The starting design was a nanobody against FK506-binding protein, and it had no reliably predicted way of sitting on that target. Nothing here was measured in the lab: both the structures and the binding effects are computed.

Target sequence: MGGLIIEDLQEGFGKEAVKGKEITVHYTGWLENGTKFDSSLDRRQPLTITLGVGQVIKGWDEGFGGMKEGGKRKLTIPSEMGYGAHGAGGVIPPHATLIFEVELLKVYE

Starting nanobody: EVQLVESGGGLVQTGDSLRLSCAASGSDFDKRILAWFRQAPGKQRELVARVYGFVLHIYADFAKVRFTISRDTAKQTVYLQMSSLRPEDTAVYYCAVELDGREYWGQGTQVTVSS

Numbering runs sequentially along each chain rather than by an antibody scheme. All mutations were in the binder, and "the baseline" means the best design at the time.

F54L and V55M replaced an aromatic ring and a short branched side chain in CDR2 with more flexible hydrophobes. Neither original residue had contacts that could be assigned. This variant was a drop, predicted to bind worse. Its placement was uncertain too, so no contact explained the loss.

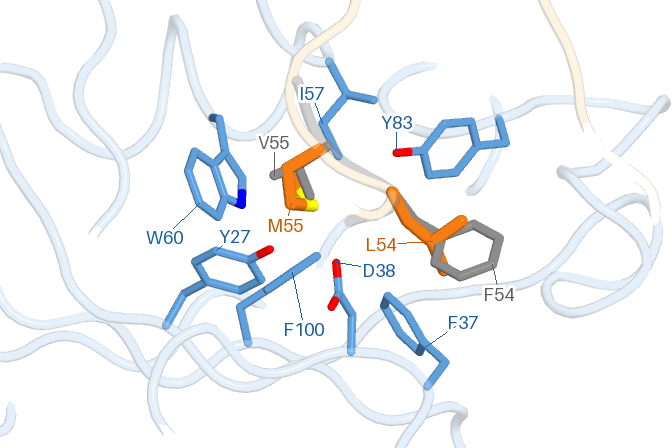
F54L and V55M near target F37, W60 and Y83, with old side chains gray, new ones orange and target residues blue. Here and below, any dashes link polar atoms that lie close in one sampled model; a bond that most other predictions lack is treated as absent in the text.

D30R reversed a CDR1 charge, while F54Y added a hydroxyl to the CDR2 ring, both at positions without known partners. The modelled complex was likely looser than the baseline's. No dependable pose emerged, and neither mutation could be blamed alone.

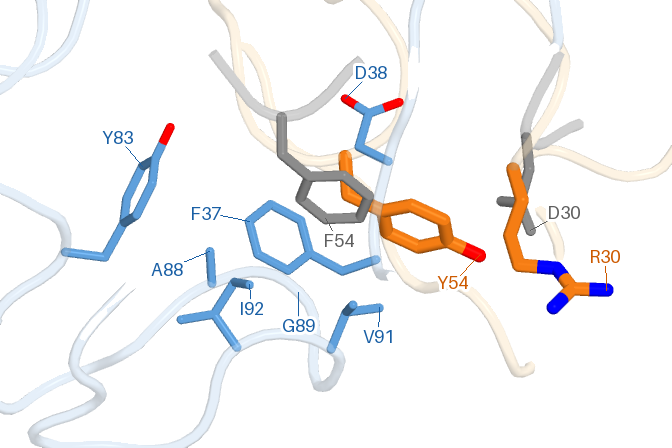
D30R and F54Y near target D38, Y83 and V91.

F54Y was then paired with V55G, which removed the neighboring side chain in the still unplaced CDR2. Together they made predicted binding weaker. Glycine may have cost hydrophobic surface or loosened the loop, but there was no trustworthy structure to check this against.

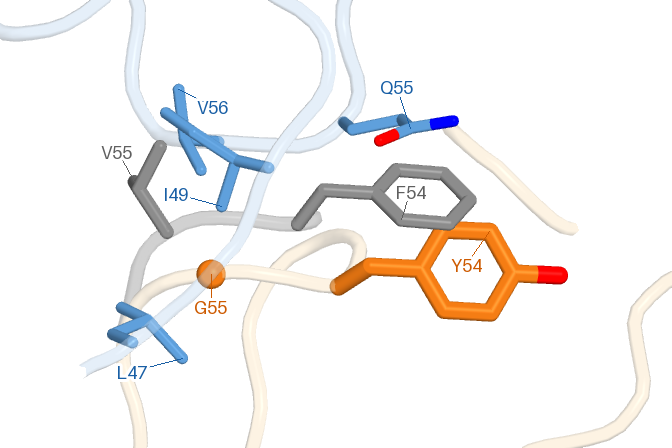
F54Y and V55G near target L47, I49 and V56, with the old binder overlaid on the new pose.

E98D shortened one CDR3 acid and D100N neutralized another, neither with an established contact. The computed outcome was an essentially unchanged complex. The binding mode remained unresolved, and the starting design stayed as the baseline.

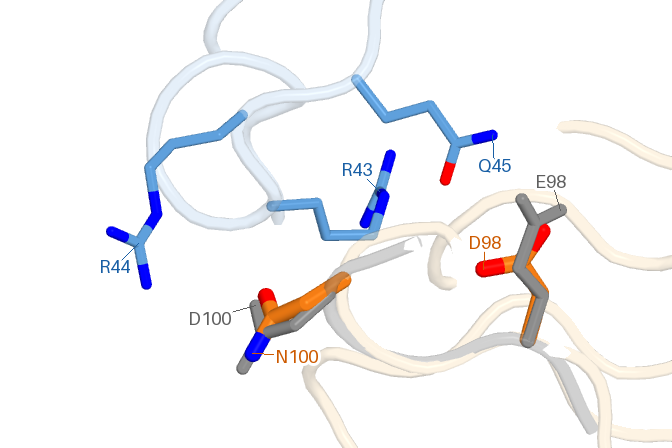
E98D and D100N near target R43, R44 and Q45.

F54W and E98W put bulky indole rings into CDR2 and CDR3, replacing residues whose partners were unknown. The prediction placed this variant below the baseline. Without a settled pose, the cause was unclear.

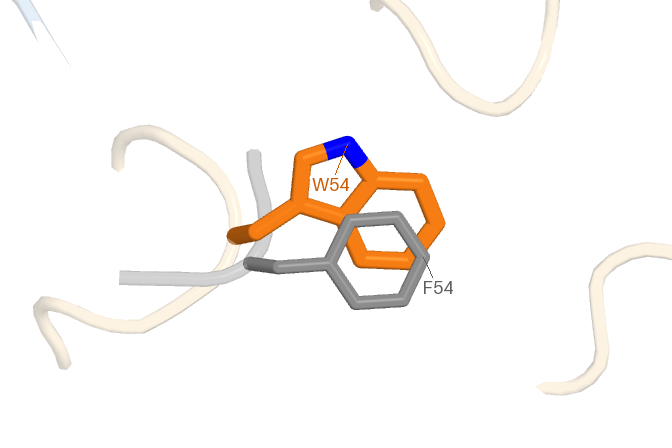
F54W, with the old binder overlaid on the new pose.

K31E in CDR1 and Y52E in CDR2 turned a lysine and a tyrosine, neither reliably placed, into glutamates. Predicted affinity increased, and both were carried forward. The binder now had a defined pose, with E52 lying against target L47 and E31 making no lasting contact. Extra negative charge may have suited a surface bearing target R43 and R44, although neither glutamate showed a salt bridge.

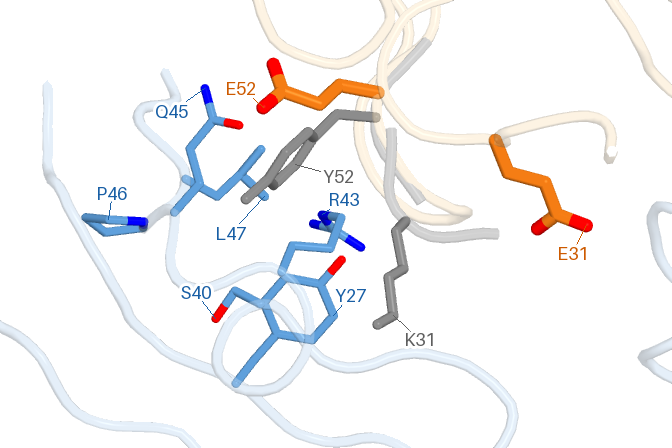
K31E and Y52E near target R43, Q45 and L47.

R32L removed a CDR1 arginine that grazed target R43, and D100Y replaced a CDR3 aspartate that had no consistent partner. This one was a keeper, predicted to bind better. Binder L32 still only brushed R43, but Y100 rested against target R43 and R44. Binder L56 also gained contact with target V56, and binder E98 a hydrogen bond to target Q45. Aromatic rings pair well with arginine, so the tyrosine plausibly helped, as might removing a positive charge near that patch.

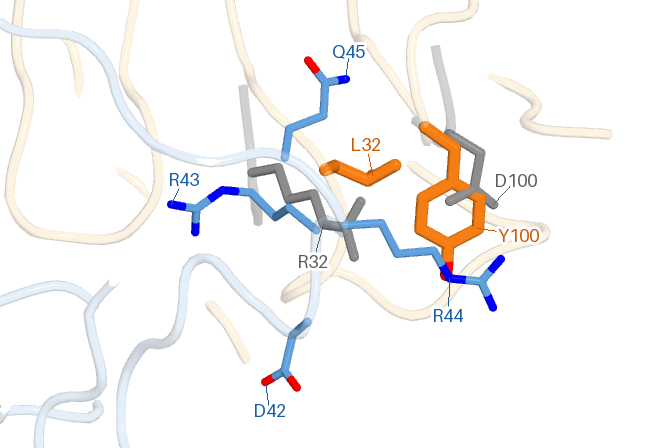
R32L and D100Y near target R43 and R44, with the old binder overlaid on the new pose.

V55I, L56H, H57F and I58V rewrote a stretch of CDR2. Binder V55 had sat in the aromatic pocket formed by target Y27, W60 and F100, its backbone hydrogen-bonded to target Y83. Binder L56 had touched target L47, I49, Q55 and V56, while H57 shared a backbone hydrogen bond with that same Q55 and I58 leaned on it. The modelled complex was likely tighter, and this became the baseline.

Binder I55 kept the aromatic contacts and reached target V56 and I57, while H56 retained the leucine's neighbors and added a hydrogen bond to target Q55. Binder F57 preserved the backbone pairing. Fuller pocket occupancy and the new bond probably outweighed the loss of contact at binder position 58 and of the bonds to target Y83 and Q45.

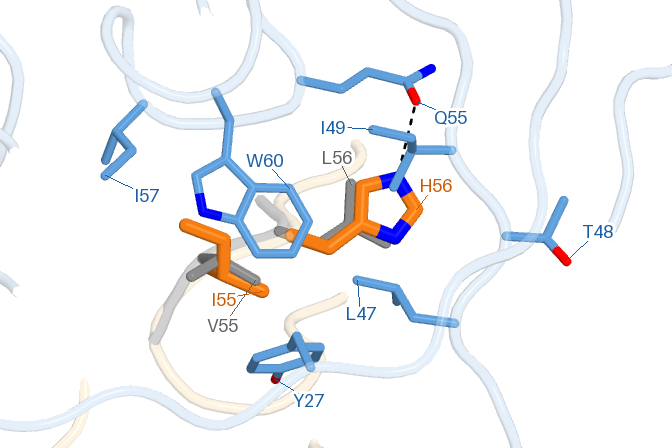
V55I and L56H near target Y27, Q55, I57 and W60.

E52D shortened the glutamate lying on target L47, and Y100V removed the ring resting on target R43 and R44. They made predicted binding much weaker. The pose became unreliable, perhaps because the shorter side chains could no longer reach those partners.

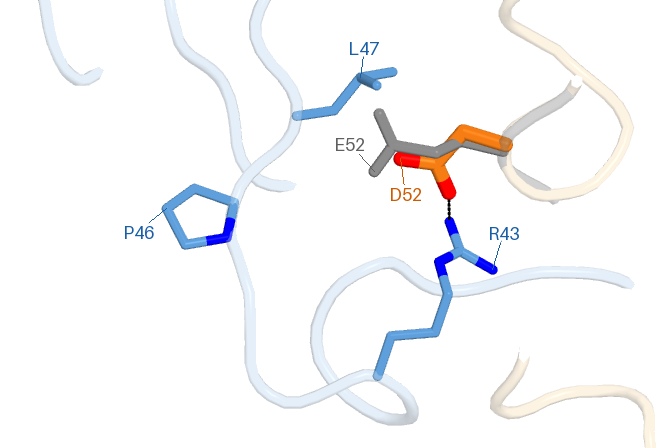
E52D near target R43, P46 and L47.

E52F, I55V, H56S and F57H altered the binder's contact with target L47, its pocket-filling isoleucine and both residues hydrogen-bonded to target Q55. The computed outcome was a strongly destabilized complex. Binder F52 touched more of the target, including Y27, S40, R43 and P46. However, V55 lost its packing against target V56 and I57, despite a new backbone bond to the latter. Binder S56 kept only target L47 and a bond to the Q55 backbone, while H57 held the backbone pairing. Thinner packing at binder 55 and 56 was a plausible cause, as was losing the charge at 52.

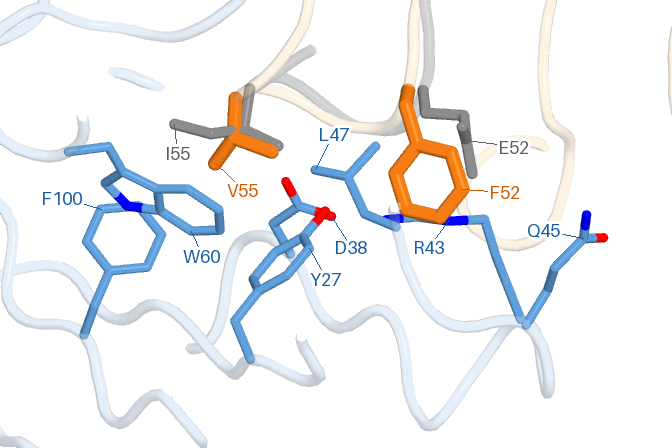
E52F and I55V near target Y27, R43, L47 and W60.

G53S, I55V, E98Y and Y100E spanned CDR2 and CDR3. Binder G53 had skimmed target Y27, D38 and R43, and E98 had skimmed target Q45, while I55 filled the pocket and Y100 covered the target arginines. The prediction put this variant far below the baseline. No clear pose remained. An acid at 100, although complementary in charge to arginine, apparently could not make up for the combined changes.

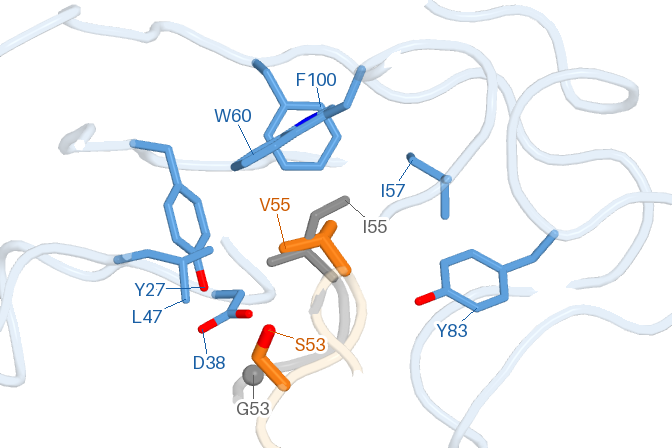
G53S and I55V near target Y27, D38 and W60.

I33Q changed a CDR1 residue lightly touching target R43 and Q45, and Y100R replaced the tyrosine on target R43 and R44. Predicted affinity decreased sharply. Neither new residue held a contact, binder F54 lost target F37, and binder H56 lost target V56. Repulsion between the new arginine and the target's pair was a reasonable suspect.

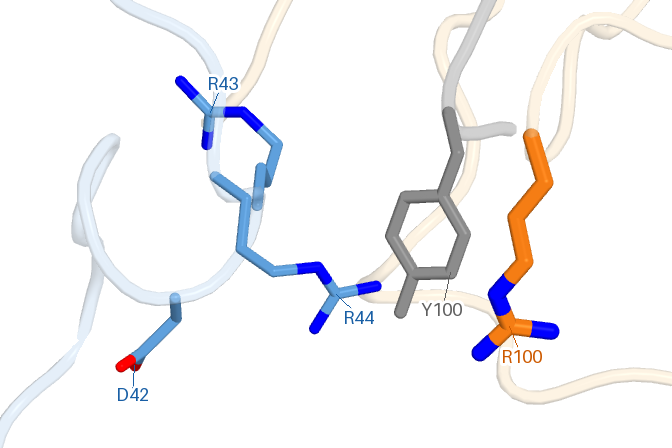
Y100R near target D42, R43 and R44.

G53L and F54P replaced the glycine skimming target Y27, D38 and R43 and the phenylalanine beside it. Binder F54 had nestled among target F37, D38, A88, V91 and I92, with its backbone hydrogen-bonded to target D38 and Y83. This variant was a drop, predicted to bind far worse, and it could no longer be placed reliably. Proline lacks both the aromatic ring and a backbone NH, so it may have disrupted packing and bonding at once, while leucine may have been too large for the glycine's space.

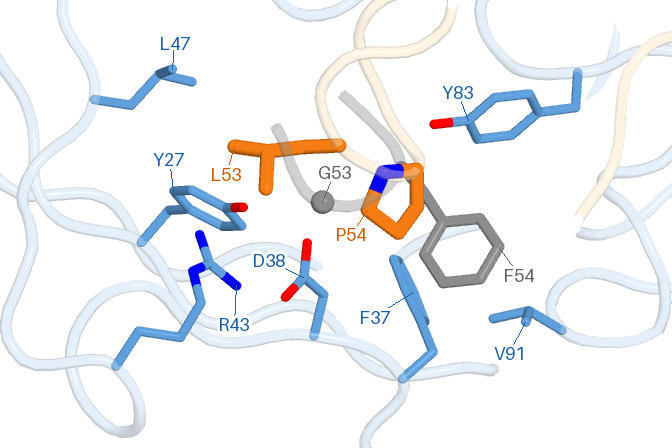
G53L and F54P near target Y27, F37, D38 and Y83.

L32M and I33N changed adjacent CDR1 residues that both grazed target R43, with I33 also brushing target Q45. The modelled complex was likely tighter than the baseline's, and both mutations were kept. Binder N33 hydrogen-bonded to target R43, whereas M32 had no stable partner. Binder E31 now lay against target D42 and R43, bringing two acids close together, and binder F54 lost target F37 and A88. The asparagine's bond may have outweighed those costs, though neither mutation was tested alone.

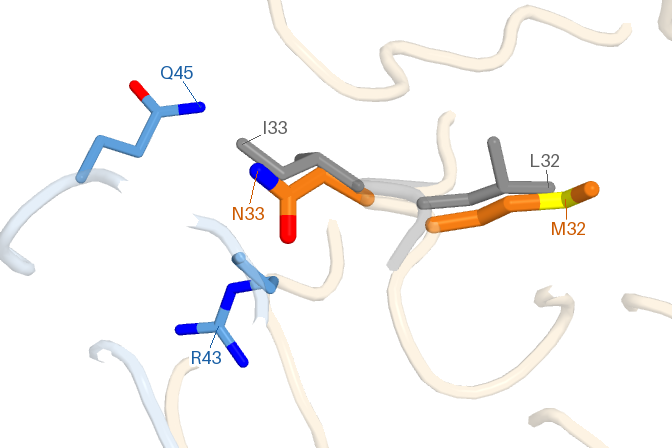
L32M and I33N near target R43 and Q45.

D30N neutralized a CDR1 aspartate that only just reached target V91, and R102K exchanged a CDR3 arginine that had no regular partner. They made predicted binding little different, and the baseline stayed. Neither new residue held on to the target, and binder F54 lost its contact with target G89. Both positions were probably too peripheral for such mild substitutions to matter.

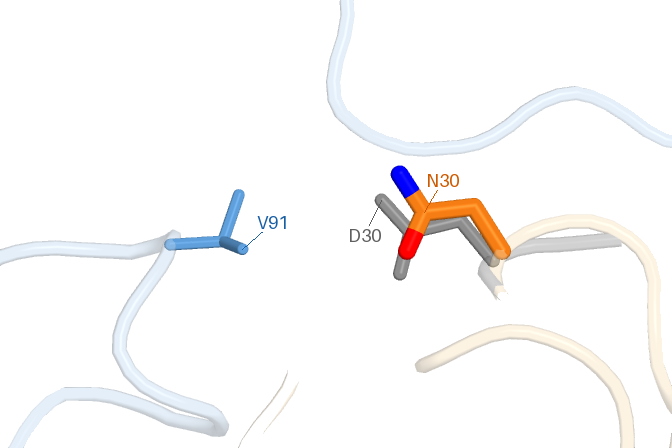
D30N near target V91.

H56P and F57P put consecutive prolines into CDR2. Binder H56 had lain against target L47, I49, Q55 and V56 and hydrogen-bonded to that glutamine, whose backbone paired with binder F57. The computed outcome was a severely destabilized complex, with no dependable pose. Proline cannot donate a backbone hydrogen bond and restricts the chain's shape, so the pair plausibly broke the pairing as well as removing the histidine's contacts.

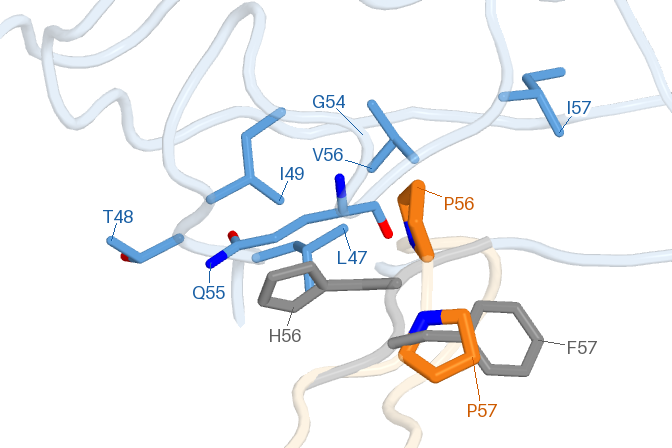
H56P and F57P near target L47, I49, Q55 and V56, with the variant overlaid on the earlier design's pose.

F54Q replaced the ring lying against target D38, G89, V91 and I92, and Y100L replaced the one on target R43 and R44. The prediction placed this variant far below the baseline. Binder Q54 kept the backbone bonds to target D38 and Y83 and touched target F37 and D38, but lost the other three neighbors. Binder L100 merely grazed the arginines, and binder E31 lost its contacts. Backbone bonds were apparently not enough without the packing of one or both rings.

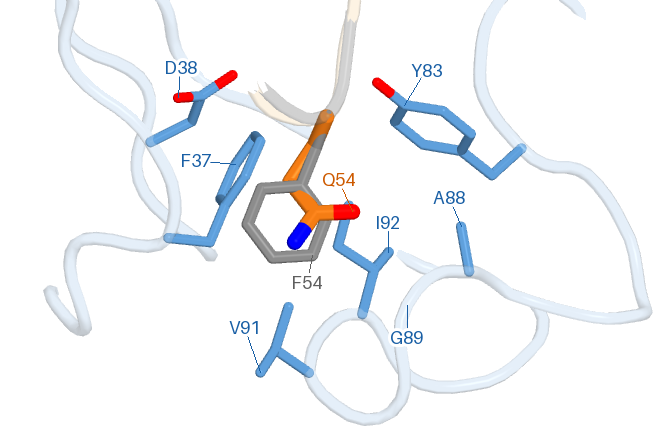
F54Q near target F37, D38, Y83, V91 and I92.

The best design overall carried K31E, R32M, I33N, Y52E, V55I, L56H, H57F, I58V and D100Y. It was predicted to bind far better than the start, with a confidently modelled interface.

Final nanobody: EVQLVESGGGLVQTGDSLRLSCAASGSDFDEMNLAWFRQAPGKQRELVARVEGFIHFVYADFAKVRFTISRDTAKQTVYLQMSSLRPEDTAVYYCAVELYGREYWGQGTQVTVSS

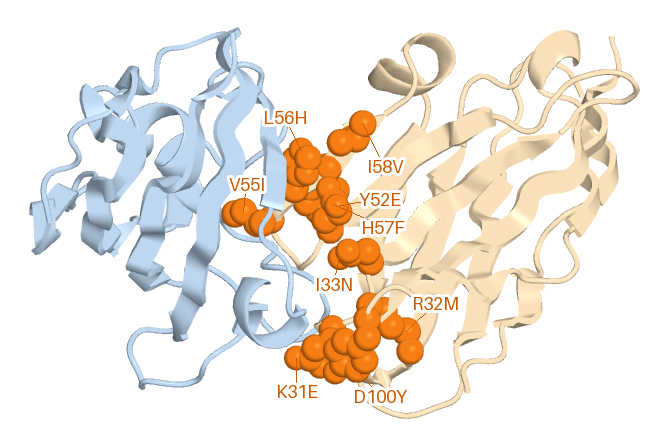
The final complex, with the target pale blue, the binder pale orange and side chains that differ from the start as orange spheres.

Overall, the predictions favored an interface built around CDR2. That meant phenylalanine at binder 54 against target V91 and I92, isoleucine at 55 in the pocket of target Y27, W60 and F100, histidine at 56 to both pack and bond to target Q55, and a backbone at 57 free to pair with that glutamine. Glutamate at binder 52 lay on target L47. Around target R43 and R44, the preferred designs had tyrosine at binder 100 and a small hydrogen-bonding asparagine at 33. In the final model, binder E98 also bonded to target Q45, and framework T73 to target G89.

The predictions disfavored prolines in the contacting stretch of CDR2, replacing binder G53 or F54, shrinking 55 or 56, losing the ring at 100, and positive charge facing the target arginines. Every variant carried several mutations, so each of these preferences was inferred from combinations.